# Reading a minibinder interface on glutamyl-tRNA amidotransferase

The target was glutamyl-tRNA amidotransferase from the Parcubacteria group.

Target sequence: MSILDTLDQDISQSLRAKDELALLTFRQTKTALQNAEIANGRKPLSDEQVQKVLRSEVKKRRDAIELYQRGGRPELAEKEQREIELVSRYLPPELSEATIRSAVKAAIERLGATSPKEMGAVIGAAMTELKGAADGGAVSRIVKEELGST

Starting binder sequence: SAREEAEAKLDRLRRDPNNADAARGFLAAAAGLDPEGKKVFRRALERFLDENDPDPETRDALEVARRILEGQ

This is the structural model for those sequences.
Amino acid sequence: MSILDTLDQDISQSLRAKDELALLTFRQTKTALQNAEIANGRKPLSDEQVQKVLRSEVKKRRDAIELYQRGGRPELAEKEQREIELVSRYLPPELSEATIRSAVKAAIERLGATSPKEMGAVIGAAMTELKGAADGGAVSRIVKEELGST
Amino acid sequence: SAREEAEAKLDRLRRDPNNADAARGFLAAAAGLDPEGKKVFRRALERFLDENDPDPETRDALEVARRILEGQ
Repeated sequence: MSILDTLDQDISQSLRAKDELALLTFRQTKTALQNAEIANGRKPLSDEQVQKVLRSEVKKRRDAIELYQRGGRPELAEKEQREIELVSRYLPPELSEATIRSAVKAAIERLGATSPKEMGAVIGAAMTELKGAADGGAVSRIVKEELGST
Repeated sequence: SAREEAEAKLDRLRRDPNNADAARGFLAAAAGLDPEGKKVFRRALERFLDENDPDPETRDALEVARRILEGQ
């Protein structure tokens, strides 16, 4: 069963339960995946591509949470957090920082990387090792830390 | 740039005033604008809100963006 089929089932269940938040969140998620399929030449997305779309949906909501909190609207931040929980149902658990750091160290060793100018190559190798399961921002931050300490 | 992102998101909102994703994007871009960009986009956002009636989710995001553009 594809993720789009699963989303359709969750949309139908949300309609029957009159769960407006879930309904809107799943519809927005489906739209994001459909737009990504169009950008992918109208071909089905790989699991890695799906995870990238979903992590982007989560990140946009995390950024909004920060701004809503700073703007004195914690109730809006709470709503965004609930949406993140709904989207995250379709994601594997986030990799630990320790797991990401281990992959980054291995990539640095394999490439013989010694300076920040090699950061892009290290990020690419680490993302390949992690099979795209890690947040790119987290990988980038950890690569910067590891190359900066050498 | 933040200006390019803000304009792109506002254009998407003009085509679909209930696009909450575009409203989130505009909110994020607004937080990164320089003072002149904030002036320009505050006026553009006020005009958009005068001419449209977005749904509550979209309006809530845009009202927070308005506060950011006003320097709060």

All structures and effects described here came from computational prediction, and none was confirmed by experiment.

## 1. Asp60Leu

Asp60Leu was predicted to weaken binding sharply relative to the starting binder, which remained the working design. In the binder's fourth helix, Asp60 had formed a salt bridge with target Arg73, a loop residue, and rested against target Leu76. The variant could not be docked with confidence. Leucine might suit Leu76, but it cannot pair with arginine, suggesting that the charge mattered more.

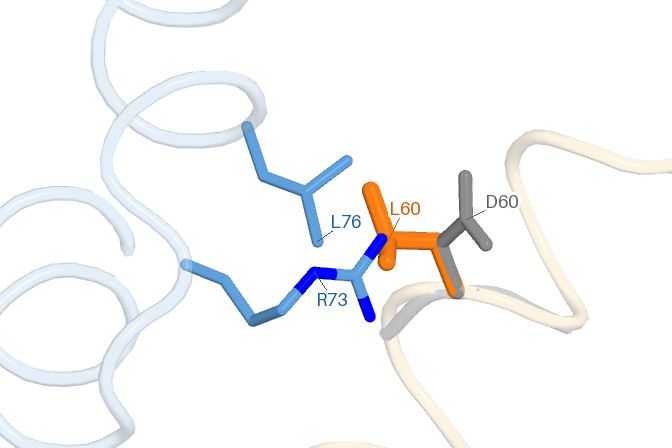
Asp60Leu laid onto the earlier pose near target Arg73 and Leu76, with the old side chain gray, the new one orange and target residues blue. Each close-up shows one of several predicted models, with close polar atoms joined by dashes; a bond that most other predictions lack is treated as absent in the text.

## 2. Asp21Glu

With Asp21Glu, binding would probably be severely compromised, and the edit was dropped. Asp21, in the binder's second helix, had made a salt bridge with target Lys60 while lying near the negative charge of target Glu57. No reliable complex emerged with glutamate. The charge was unchanged, so the extra methylene may have misplaced the carboxylate between an attractive neighbor and a repulsive one.

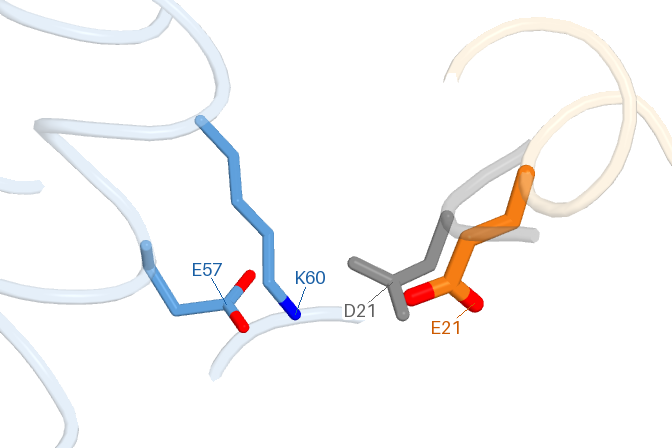
Asp21Glu with target Glu57 and Lys60.

## 3. Glu57Asp

Taken on its own, Glu57Asp appeared to favor predicted binding, and this variant became the working design. The binder's Glu57, in helix 4, had made a hydrogen bond to target Gln28 and a salt bridge with Lys79, but sat close to the target's acidic Glu80 and Glu83. Aspartate kept the salt bridge, gave up the hydrogen bond and stayed clear of both acids. Relief from repulsion probably outweighed the lost bond.

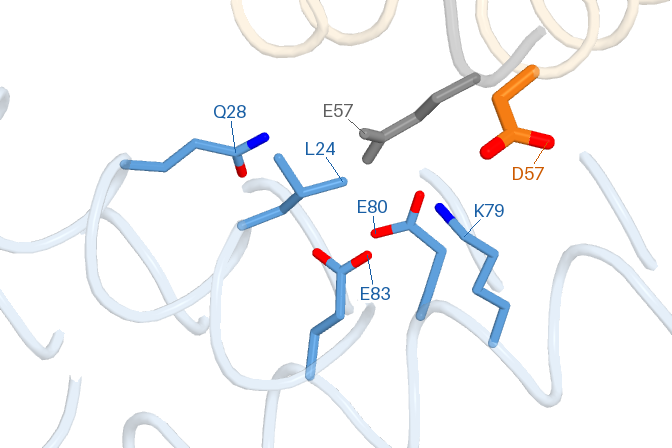
Glu57Asp with target Leu24, Gln28, Lys79, Glu80 and Glu83.

## 4. Ile68Trp

Ile68Trp greatly weakened modelled binding and was not kept. Ile68, late in the binder's fourth helix, had only grazed target Leu67 and Arg70, yet the variant had no dependable placement on the target. Such light contacts did not explain the loss, although the bulky indole may have been hard to accommodate.

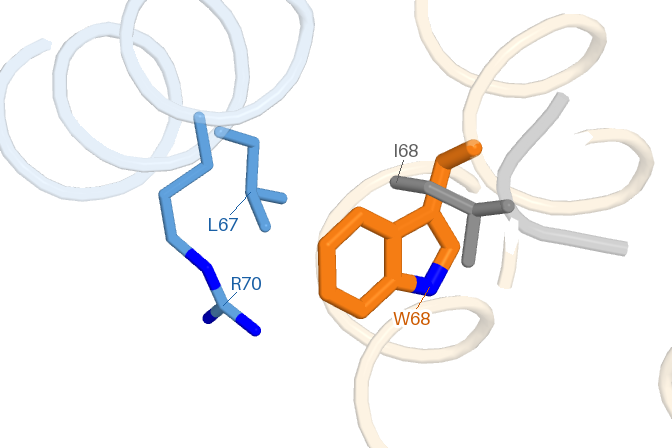
Ile68Trp with target Leu67 and Arg70.

## 5. Arg24Lys

If Arg24Lys were made, binding would probably suffer, so the working design kept arginine. From binder helix 2, Arg24 had lain against target Lys60, Arg61 and Ala64 and formed salt bridges with Glu80 and Glu83. Lysine paired with and packed against Glu80, but lost Glu83 and the earlier packing, while remaining near the positive Arg61. Arginine's longer reach and broad guanidinium group seemed better suited to spanning both acids.

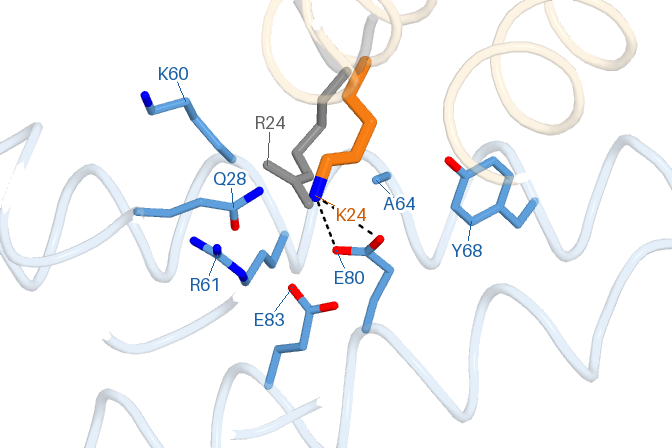
Arg24Lys with target residues including Lys60, Arg61, Ala64, Glu80 and Glu83.

## 6. Val64Phe

Val64Phe, by itself, appeared to disfavor binding in the prediction and was set aside. Val64, in binder helix 4, had packed against target Tyr68. Phenylalanine kept that contact and reached Leu67, Gly71 and Arg73 as well. Binder Asp21 also gained packing against target Lys60, and binder Arg67 against target Arg73. However, binder Asp60 lost its salt bridge with Arg73. The ring may have disturbed that pair at a cost the added packing could not repay.

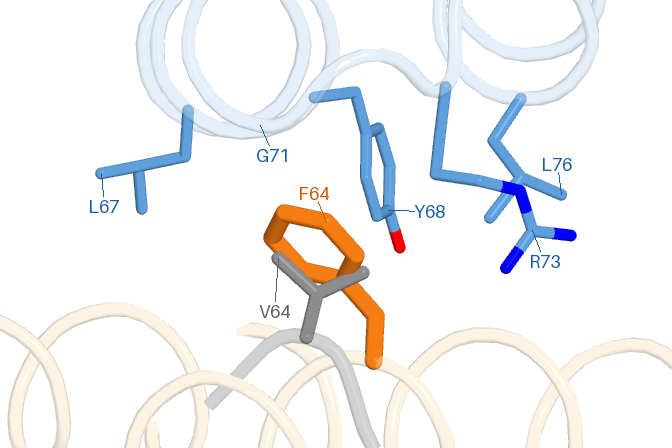
Val64Phe with target Leu67, Tyr68, Gly71, Arg73 and Leu76.

## 7. Arg24Met

Arg24Met was computed to weaken binding substantially and was discarded. The prediction gave no trustworthy pose. Methionine is long and flexible enough to mimic arginine's aliphatic stem, but offers no charge to target Glu80 and Glu83. Losing both salt bridges would explain why it fared worse than lysine, which retained one.

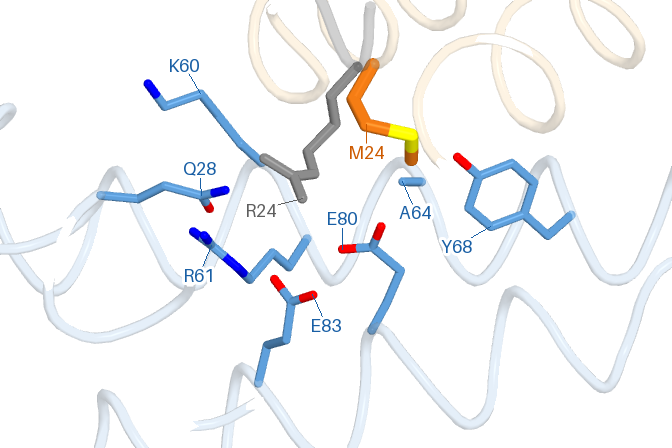
Arg24Met laid onto the earlier pose near target residues including Arg61, Glu80 and Glu83.

## 8. Leu27Arg

Were Leu27Arg introduced, binding would probably be badly impaired, and the working design stayed as it was. Leu27, in binder helix 2, had nestled against target Leu67 and Tyr68. With arginine, the binder's position became uncertain. A charged group is costly to strip of water, and this largely nonpolar patch probably offered little in return.

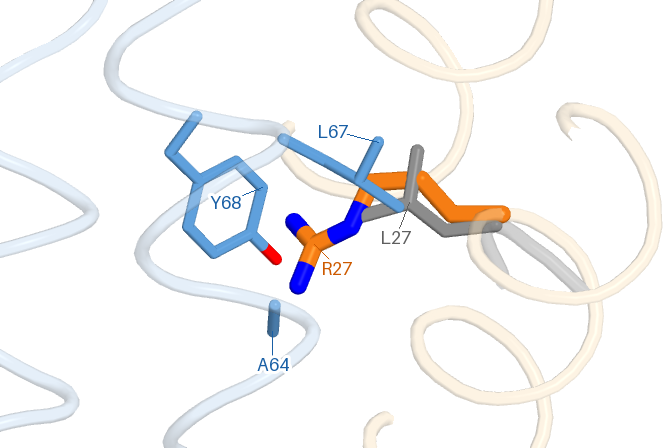
Leu27Arg laid onto the earlier pose near target Ala64, Leu67 and Tyr68.

## 9. Arg24Tyr

In isolation, Arg24Tyr appeared to disfavor predicted binding strongly, and it was not adopted. No convincing complex was found. Tyrosine can donate a hydrogen bond, but its rigid, neutral ring cannot reproduce arginine's salt bridges with target Glu80 and Glu83. As with methionine, the missing positive charge was the likely problem.

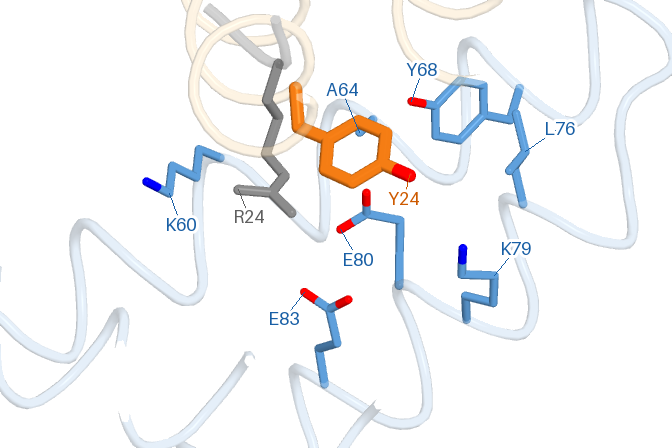
Arg24Tyr with target residues including Lys60, Ala64, Tyr68, Glu80 and Glu83.

## 10. Ile68Lys

Ile68Lys was predicted to weaken binding markedly and was rejected. Isoleucine's faint contacts with target Leu67 and Arg70 gave way to an unresolved binding mode. Repulsion from Arg70 was conceivable, but neutral tryptophan had also fared poorly, so charge alone could not account for this position.

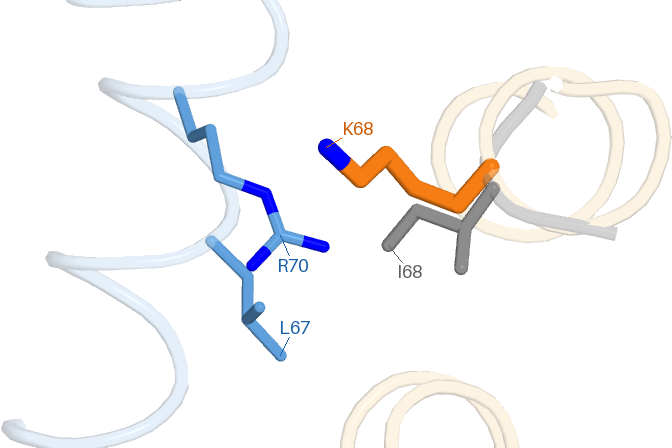
Ile68Lys laid onto the earlier pose near target Leu67 and Arg70.

## 11. Ala20Val

If Ala20Val were made, binding would probably be about the same, so the working design retained alanine. Ala20, early in binder helix 2, had just brushed target Gln28, and valine did likewise. The extra methyl groups apparently fitted, but had little to offer a polar amide.

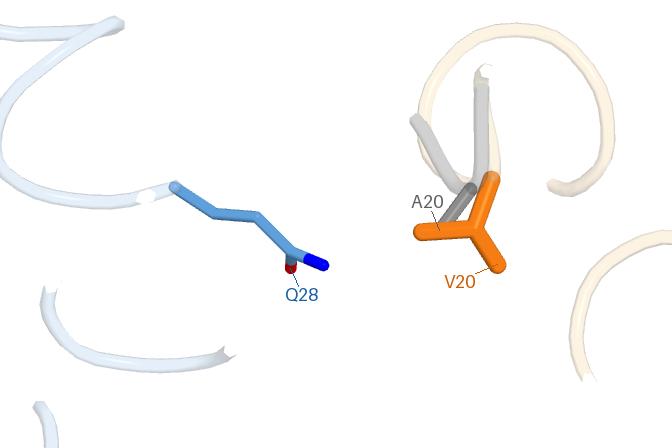
Ala20Val with target Gln28.

## 12. Leu27Gln

Considered alone, Leu27Gln appeared highly unfavorable for modelled binding and was left behind. Leucine's packing against target Leu67 and Tyr68 was not replaced by any credible arrangement. Glutamine is uncharged and fairly close to leucine in size, so this result pointed to a need for nonpolar character, which also fitted the arginine result.

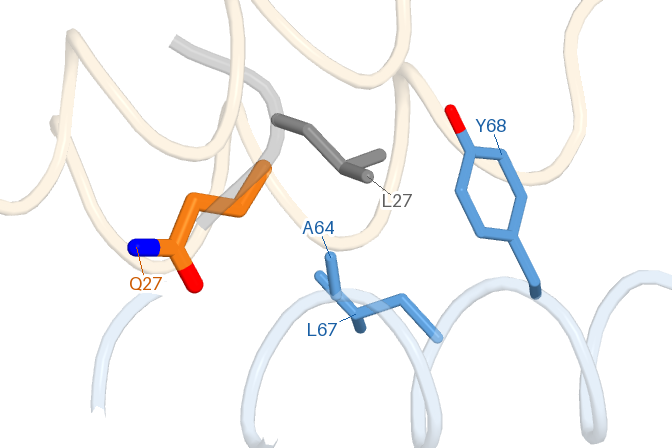
Leu27Gln with target Ala64, Leu67 and Tyr68.

## 13. Ala20Ser

Ala20Ser was predicted to strengthen binding, and it joined Glu57Asp in the working design. Where alanine had scarcely met target Gln28, serine formed a hydrogen bond to it, and the neighboring binder Asp21 now packed against Gln28 too. Since valine had made little difference, the benefit probably came from a hydroxyl suited to the amide, rather than from added bulk.

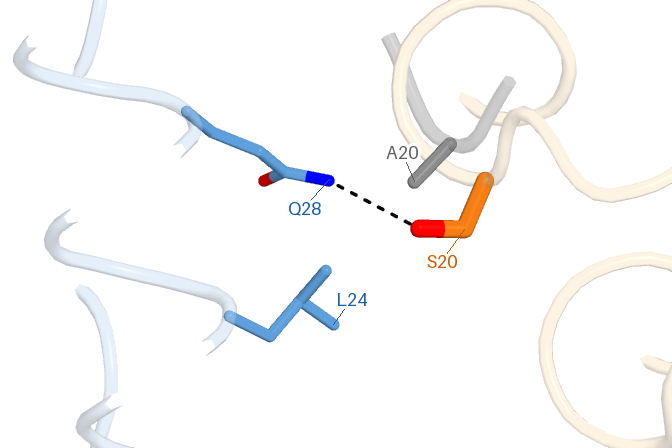
Ala20Ser with target Leu24 and Gln28.

## 14. Ile68Gln

With Ile68Gln, binding would probably be heavily compromised, and isoleucine stayed. In this working design, Ile68 had only skimmed target Leu67, yet glutamine left the docking in doubt. Aromatic, charged and neutral polar replacements had all cost far more than the contacts suggested. Isoleucine may have supported the binder's own helix packing, though this was not demonstrated.

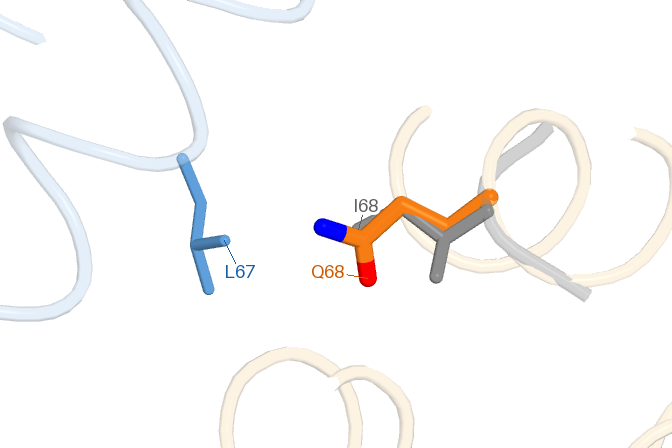
Ile68Gln laid onto the earlier pose near target Leu67.

## 15. Leu27Arg

Added to the working design that now carried Ser20, Leu27Arg appeared to disfavor predicted binding strongly and was not retained. Leucine had still packed against target Leu67 and Tyr68, and arginine again yielded no secure pose. The hydrogen bond gained at binder position 20 seemingly could not compensate for placing a charge on this patch.

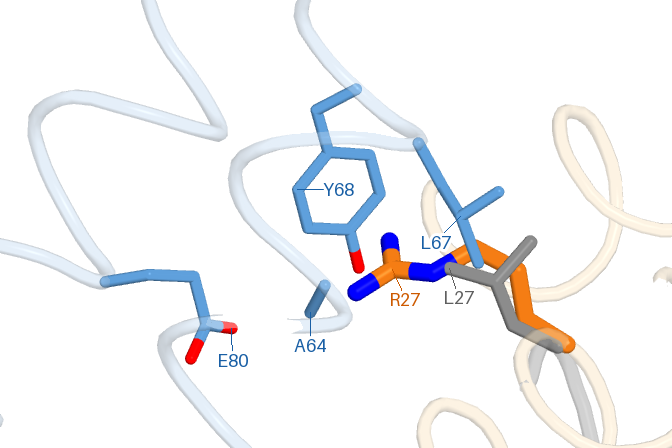
Leu27Arg laid onto the earlier pose near target Ala64, Leu67, Tyr68 and Glu80.

## 16. Asp60Lys

Asp60Lys drastically weakened computed binding and was not carried forward. Aspartate had paired with target Arg73 and touched Leu76, whereas the lysine variant could not be placed reliably. Reversing the charge would turn attraction to Arg73 into repulsion. Because neutral leucine had also done very poorly, loss of the salt bridge was the simplest shared explanation.

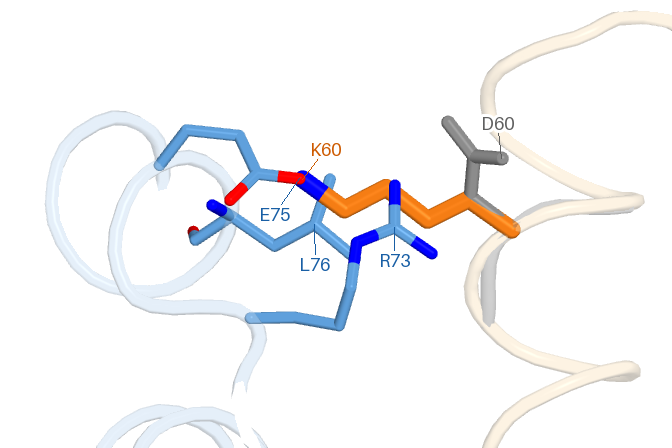
Asp60Lys laid onto the earlier pose near target Arg73, Glu75 and Leu76.

## The resulting binder

The best design overall was design 13, carrying Ala20Ser/Glu57Asp. It had a confidently modelled interface and was predicted to bind far better than the starting binder.

Final binder sequence: SAREEAEAKLDRLRRDPNNSDAARGFLAAAAGLDPEGKKVFRRALERFLDENDPDPDTRDALEVARRILEGQ

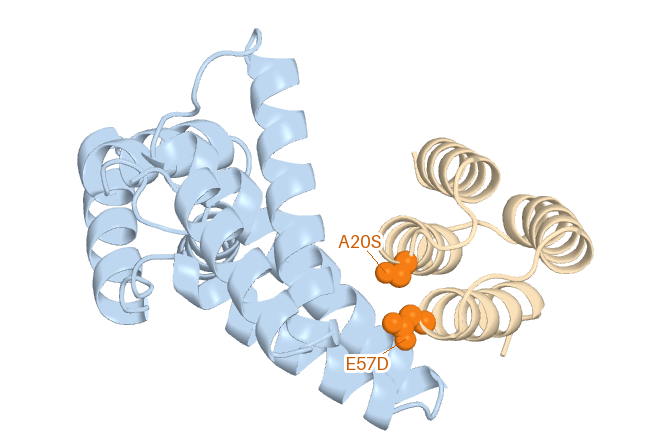
The whole final complex, with the target pale blue, the binder pale orange and the side chains that differ from the start shown as orange spheres.

## What this target wants from a binder

The predictions favored an interface carried by binder helices 2 and 4, with aliphatic side chains covering target Leu67 and Tyr68. Binder Leu27 met both residues, Val64 met Tyr68, and Ala31, which was never varied, met Leu67. Isoleucine was preferred at binder position 68 despite its light contact.

Around this patch, the predictions favored polar groups of the right charge and reach. Binder Arg24 spanned target Glu80 and Glu83. Short acids at binder positions 21, 57 and 60 paired with target Lys60, Lys79 and Arg73, respectively. A small hydroxyl at binder position 20 suited target Gln28.

The predictions argued against lengthening the acids at binder positions 21 and 57, removing or reversing the charge at 60, and replacing Arg24, even with lysine. They also disfavored polar side chains at 27, any tested replacement of Ile68, and a bulky ring at 64, where broader packing came with the loss of a salt bridge.